A phenylalanine in a surface loop, next to a tyrosine and near several acidic residues, marks the site addressed here on a bacterial stress protein from Haemophilus. The binder is a 94-residue minibinder that meets this site with its second and third helices. All structures and outcomes are computed: a structure prediction, not an experiment, decides how each design fares.

Target sequence (possibly one domain of the protein): MALVLTKGETLDLTKTDNSLTKLRVGLGWDTADTGAAFDLDAHAFLLNADGKTRSDKDVVYFGKKSAENGAARTLGDDRTGEGEGDDETILIDLTALPAEIQKVAIAVDIYEGKQRNQNFSKVQNEFVRLVNDVTGEEIARFEPQDEGNGSHTAIIFGEVYRNENGWSFKAIGETLEGNLSTLIAKFGA

Starting design: QGRKFIYILEGETKKGKTKKLVIEFIEGDEKENRKRFKKFLEKILKEFKGLTKKIKSFIRQILEPIDNPEFKARLWLNVLMDALQNSGKFKVHQ

Structure prediction before any mutation:
């Protein structure tokens, strides 16, 4: 049974599913209004208590698909077993993240979106879903409504963060102008 | 101040030769470091094969702000070198 989150809402994932150890973050979208396909890339940022990466070792993206010895990783083109229409998948072993890592931010940019005149006002049905990767049960889903102003080419979907009893998710859904390099700079220490 | 940091990128060129491109950063010489890094990035795009479209796009993303005085050339060099090495097509030496 999946909960549908709204922007700004938080959910205690551990209380919702007390068996949760491995989180699968599924991301999907449609681009139905153009002849050219959009190519969206998902990224994860491992953040300390100040909301910053310690260094580039904490960025999960095409150029470094795994961080913390595999505790956070992107599947990229290696997607298997996905039956829910996810376009990108990020896997997080919540039990393997060191205590210093307090948050994992989930973001997406549109490959060369500025150059191709592709932006989030032209993206439809975008979602992030949170799945217990051991049981296969979808815990929650968030469908952002922020389309930006026609120049926004990146989005921060949300963050998975530590709380007193485990982990929570905050639904953010904020679009911004920029790309992967913008996101790396934004979260960089 | 004035400490030198040398990076060597080794890869196969579009002409089929193995080549080493060298870049030297000098601590405190940030304006020249940005100019050297810009030329280094342009050479990578021009001469090497084995660059995926995502790596090429990433290099272009780095190039866009490179003339700004606040650009952190050494940070982005480190990030890019790691991505190139992880691609399996390049060797990085320090």
């Amino acid at each position: 049974m999946a909960l549908v989150l709204t922007k700004g809402e938080t959910l205690d994932l551990t209380k919702t599913d007390n068996s949760l150890t491995k989180l699968r973050v599924g991301l999907g979208w449609d681009t139905a209004d153009t002849g050219a396909a959009f190519d969206l890339d998902a990224h994860a940022f491992l953040l300390n208590a100040d909301g910053k990466t310690r260094s580039d070792k904490d960025v999960v993206y095409f150029g470094k698909k795994s961080a913390e010895n595999g505790a956070a990783r992107t599947l990229g083109d290696d997607r298997t077993g996905e039956g829910e229409g996810d376009d990108e998948t990020i896997l997080i072993d919540l039990t393997a993240l060191p205590a210093e890592i307090q948050k994992v931010a989930i973001a997406v940019d549109i490959y060369e979106g500025k150059q191709r005149n592709q932006n989030f006002s032209k993206v439809q049905n975008e979602f992030v879903r949170l799945v217990n990767d051991v049981t296969g049960e979808e815990i929650a889903r968030f469908e952002p409504q922020d389309e930006g102003n026609g120049s926004h080419t990146a989005i921060i979907f949300g963050e998975v963060y530590r709380n007193e009893n485990g982990w929570s998710f905050k639904a953010i859904g904020e679009t911004l102008e920029g790309n992967l390099s913008t996101l790396i700079a934004k979260f960089g220490a | 101040q004035g400490r030198k940091f040398i990076y060597i990128l080794e890869g196969e060129t579009k002409k089929g030769k193995t080549k080493k491109l060298v870049i030297e950063f000098i601590e405190g010489d940030e304006k020249e470091n940005r100019k050297r890094f810009k030329k280094f990035l342009e050479k990578i795009l021009k001469e090497f094969k084995g660059l995926t479209k995502k790596i090429k796009s990433f290099i272009r993303q780095i190039l866009e702000p490179i003339d700004n005085p606040e650009f952190k050339a050494r940070l982005w060099l480190n990030v890019l070198m790691d991505a190139l090495q992880n691609s399996g097509k390049f060797k990085v030496h320090q």

Each trial is compared with the parent sequence, meaning the best design up to that point.

## Trial 1: K54N

Binder K54, in helix 2, forms a salt bridge with target D41 and lies against target F62. With K54N, computed binding goes down sharply. The model no longer places the binder with confidence, so the new contacts are unknown. Asparagine is shorter and uncharged, and probably can neither pair with D41 nor cover the F62 ring as lysine does.

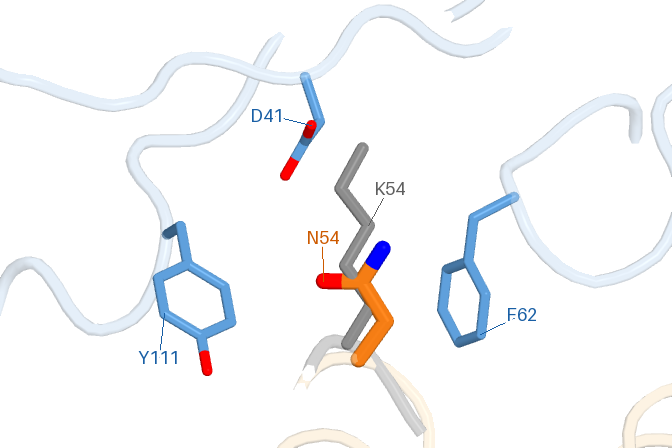
K54N is shown with target D41, F62 and Y111, with the old side chain in gray, the new one in orange and target residues in blue. Here and below, any dashes link polar atoms that lie close in one sampled model; only those that persist from model to model count as bonds in the text.

## Trial 2: F58R

Binder F58, in helix 2, nestles among target Y61, F62, L180, S181 and I184. F58R makes the design far less likely to bind, by the model. No reliable arrangement of the complex emerges, plausibly because this largely hydrophobic pocket is a costly place to bury a charge.

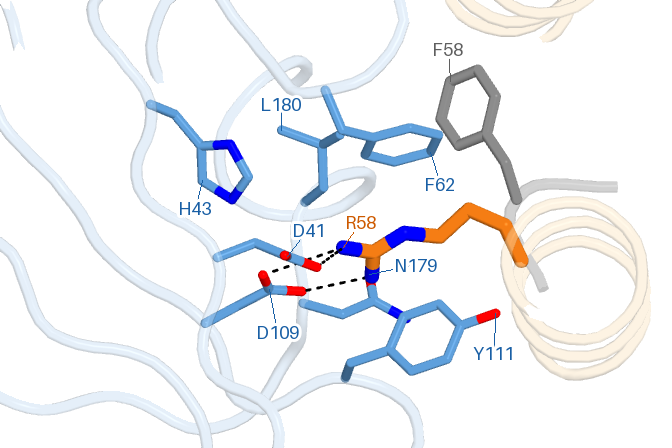
F58R is shown with target D41, H43, F62, D109, Y111, N179 and L180.

## Trial 3: G16N and I55L

Binder G16, in strand 2, has no consistent contact with the target, while I55, in helix 2, touches target F62. Together, G16N and I55L are predicted to strengthen binding, and both enter the parent sequence. N16 also stays clear of the target, and L55 keeps the F62 contact. Leucine generally suits a helix better than isoleucine, but the contacts do not explain the gain, and neither substitution can be credited alone.

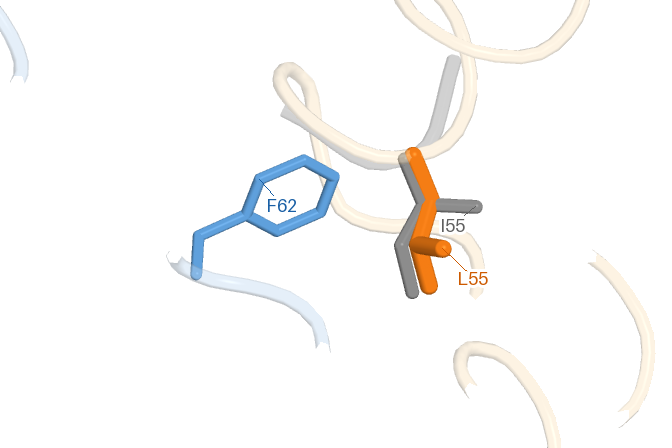
I55L is shown with target F62.

## Trial 4: V79I

Binder V79, in helix 3, rests against target D56. The predicted effect of V79I is positive, and the substitution is carried forward. I79 still touches D56, and its extra carbon may fill the space more fully. Elsewhere, binder K72 gains a hydrogen bond to the target A189 backbone and binder D82 a salt bridge with target K64, while binder K53 loses its backbone hydrogen bond to target Y111. The benefit may therefore be partly indirect.

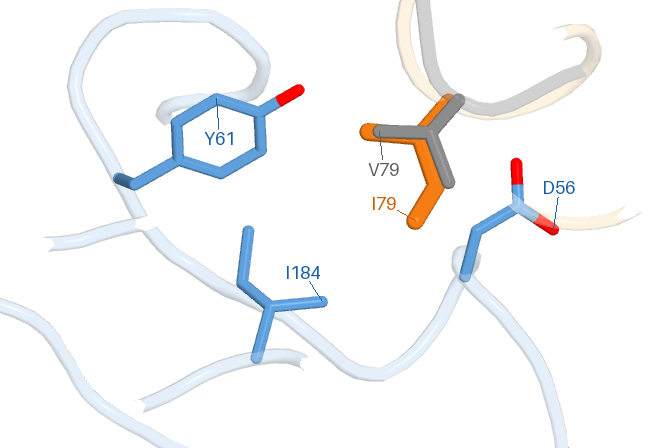
V79I is shown with target D56, Y61 and I184.

## Trial 5: D82Q

Binder D82, in helix 3, now pairs with target K64. D82Q leaves computed binding about level, so the parent sequence stands. Q82 lies along K64 without the charge pairing, which suggests that the salt bridge adds little.

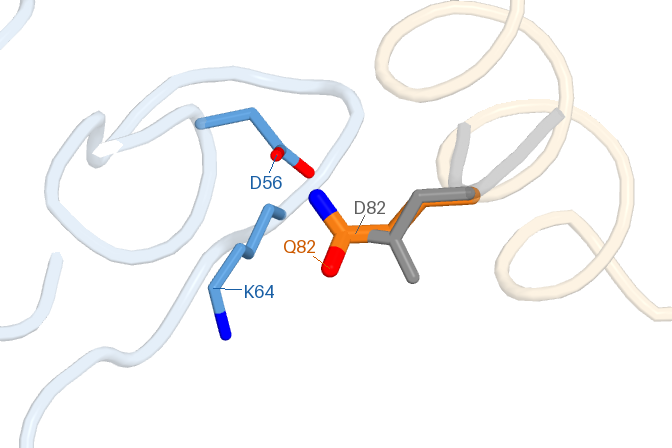
D82Q is shown with target D56 and K64.

## Trial 6: K53A

In the parent sequence, binder K53 in helix 2 leans on target Y111. K53A has no clear predicted effect and is not kept. A53 makes a backbone hydrogen bond to Y111, an interaction that needs no long side chain and may offset the lost packing.

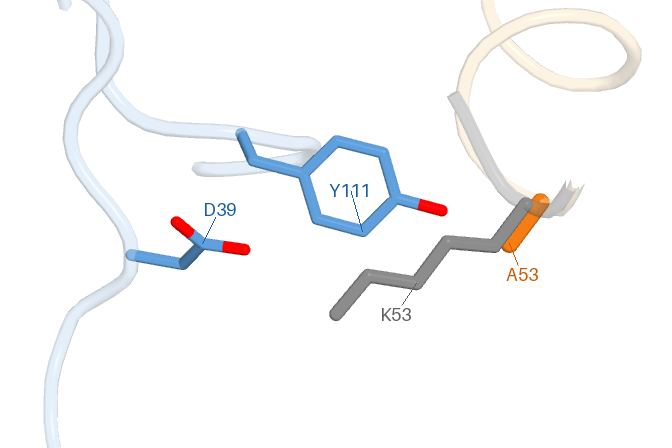
K53A is shown with target D39 and Y111.

## Trial 7: L55V

Binder L55 sits against target F62. With L55V, the design is about as likely to bind, by the model, and leucine stays. The smaller valine only grazes F62, and the salt bridge from binder D82 to target K64 disappears. Close packing from position 55 appears to be dispensable.

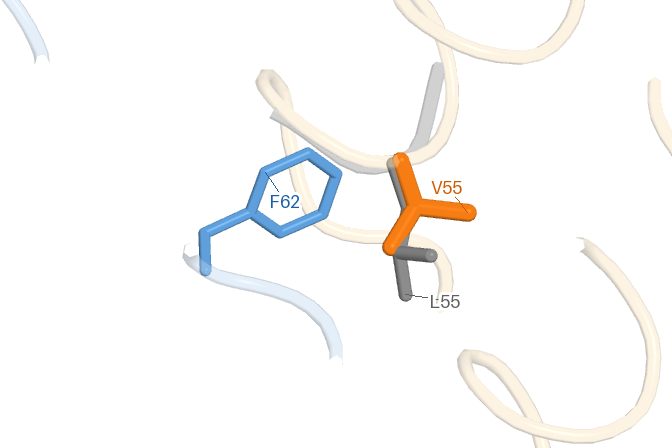
L55V is shown with target F62.

## Trial 8: Q61L

Binder Q61, in helix 2, contacts target N179 and hydrogen-bonds to the backbone of target L180 and S181. Q61L is predicted to weaken binding greatly. The binder's position becomes uncertain. Leucine has no polar group to offer that backbone, a likely reason for the loss.

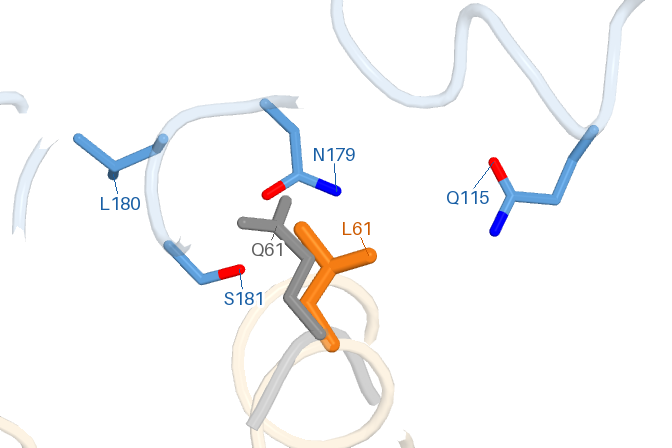
Q61L is shown with target Q115, N179, L180 and S181.

## Trial 9: F58Y and Q61N

Binder F58 touches target Y61, F62, L180 and I184, while binder Q61 engages target N179 and the backbone of L180 and S181. The predicted effect of F58Y with Q61N is strongly negative. The model finds no dependable placement for the binder. Tyrosine adds a hydroxyl to a hydrophobic pocket, and asparagine holds its amide one carbon closer to the helix. Either change, or both, could be responsible.

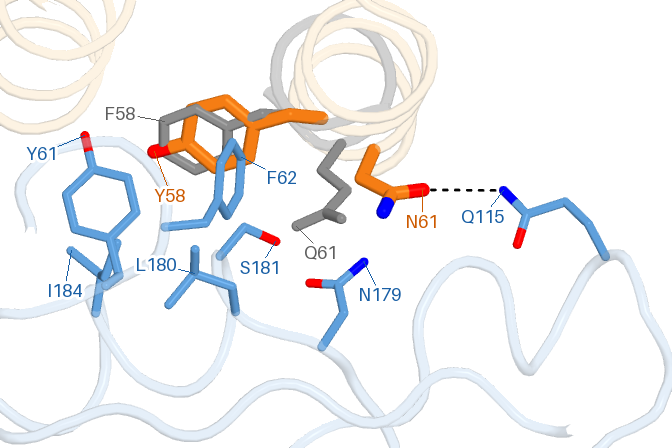
F58Y and Q61N are shown with target Y61, F62, Q115, N179, L180, S181 and I184.

## Trial 10: Q61S

Q61S puts a small polar residue in place of the binder glutamine that reaches target N179, L180 and S181. Computed binding goes down. S61 only brushes N179 and S181, and the hydrogen bonds to the backbone are gone. Polarity without sufficient reach seems inadequate.

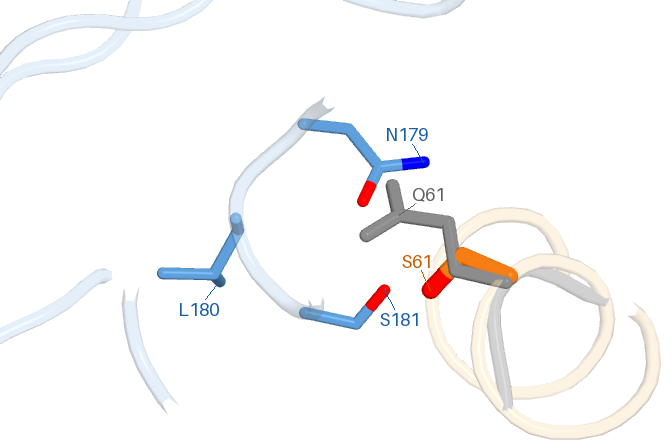
Q61S is shown with target N179, L180 and S181.

## Trial 11: Q61H

Q61H replaces the same glutamine, the partner of target N179 and the L180 and S181 backbone, with a polar ring. By the model, this design is much less likely to bind. H61 touches N179 and hydrogen-bonds to it but misses the L180 and S181 backbone, and binder K72 loses its bond to target A189. A hydrogen bond to a neighboring residue apparently cannot replace those that glutamine makes.

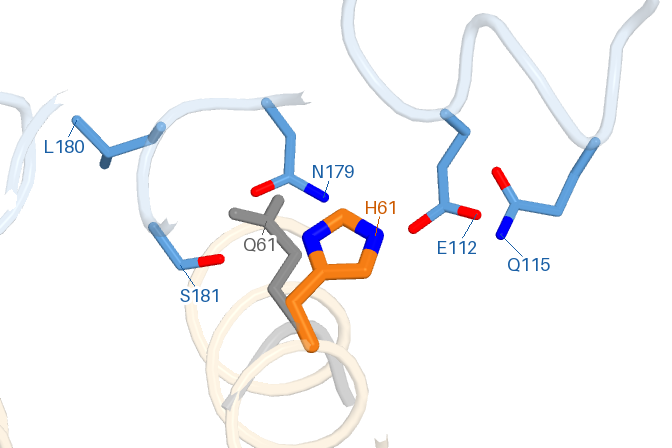
Q61H is shown with target E112, Q115, N179, L180 and S181.

## Trial 12: W76H

Binder W76, in helix 3, lies over target S181 and I184. With W76H, computed binding goes up, and the substitution joins the parent sequence. H76 keeps both contacts and adds hydrogen bonds to the side chain and backbone of S181, so the smaller, more polar ring probably suits this spot better.

The surrounding contacts also shift. Binder F58 trades target Y61 for S181, and binder D82 loses its salt bridge with target K64. Binder K72 moves its hydrogen bond from the target A189 backbone to that of A185 and approaches the like-charged target K52.

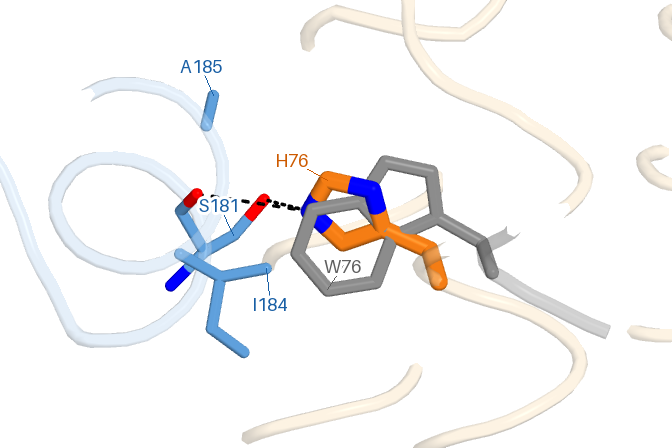
W76H is shown with target S181, I184 and A185.

## Trial 13: F58I

Binder F58 now contacts target F62, L180, S181 and I184. F58I is predicted to weaken binding and is not retained. I58 keeps F62 and L180 but no longer reaches S181 or I184. Binder H76 also loses I184, although binder I79 picks up target V59. Hydrophobicity alone seems insufficient, and the pocket likely needs the size and flat shape of the phenyl ring.

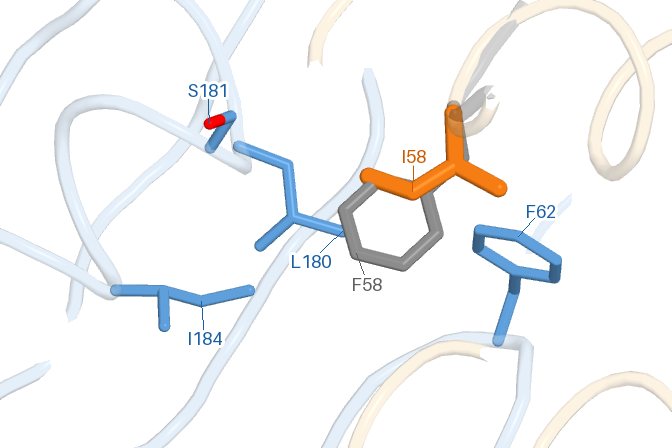
F58I is shown with target F62, L180, S181 and I184.

## Trial 14: D82S

Binder D82 now sits near target D56, which carries the same charge. Computed binding is essentially unchanged by D82S, and aspartate remains. S82 makes only faint contact with target D56, G63 and K64. As with D82Q, removing the charge matters little, so any repulsion is probably minor.

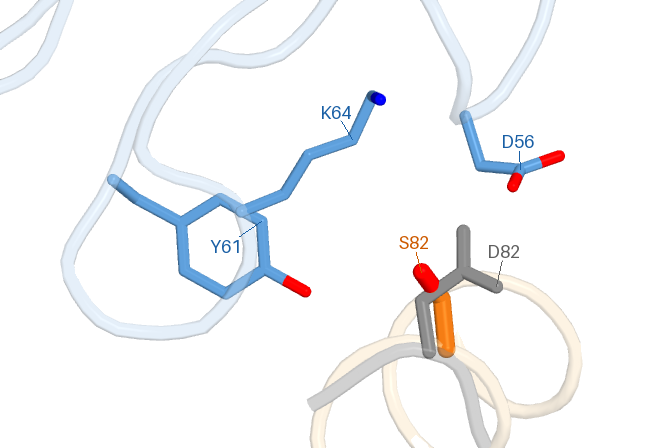
D82S is shown with target D56, Y61 and K64.

## Trial 15: F5H and K53R

Binder F5, in strand 1, has no lasting contact with the target, while binder K53 now forms a salt bridge with target D39 and touches Y111. The predicted effect of F5H with K53R is neutral, and neither is kept. H5 does not engage the target, R53 reproduces both lysine contacts, and binder D82 regains its salt bridge with target K64. The result is consistent with a tolerant position 53.

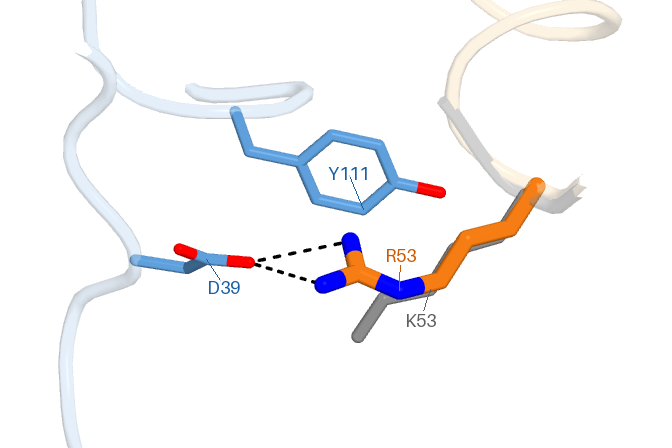
K53R is shown with target D39 and Y111.

## Final design

The best design comes from trial 12 and carries G16N, I55L, W76H and V79I. By the model, it is far more likely to bind than the starting design, and its interface is predicted with confidence.

Final sequence: QGRKFIYILEGETKKNKTKKLVIEFIEGDEKENRKRFKKFLEKILKEFKGLTKKLKSFIRQILEPIDNPEFKARLHLNILMDALQNSGKFKVHQ

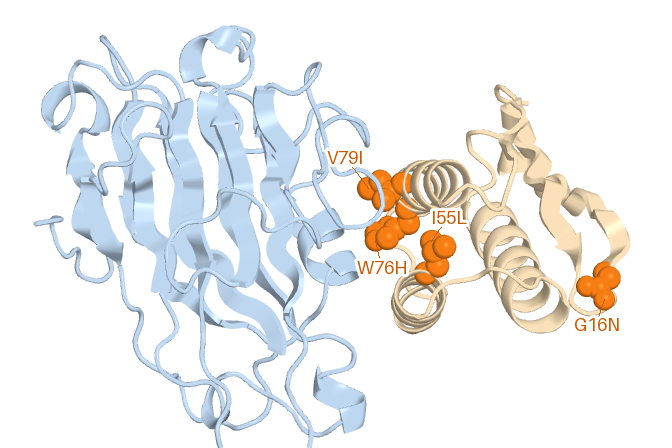
The final complex is shown with the target in pale blue, the binder in pale orange and the side chains that differ from the start as orange spheres.

## What the target wants from a binder

The predictions favor an interface built on binder positions 54, 58 and 61 in helix 2. Lysine at 54 pairs with target D41 and covers F62. Phenylalanine at 58 fills the pocket formed by target F62, L180, S181 and I184. Glutamine at 61 has the length and amide group to bond with the target L180 and S181 backbone.

In helix 3, the predictions favor histidine over tryptophan at 76, where it hydrogen-bonds to target S181. They also favor isoleucine over valine at 79, which in the final design meets target D56, Y61 and I184. Positions 53, 55 and 82 tolerate the alternatives tried, and the salt bridges from 53 and 82 appear optional.

The changes predicted to weaken binding, and so best avoided, are a short neutral residue at 54, a charged or smaller branched residue at 58, and a residue at 61 that gives up the hydrogen bonds to the target backbone.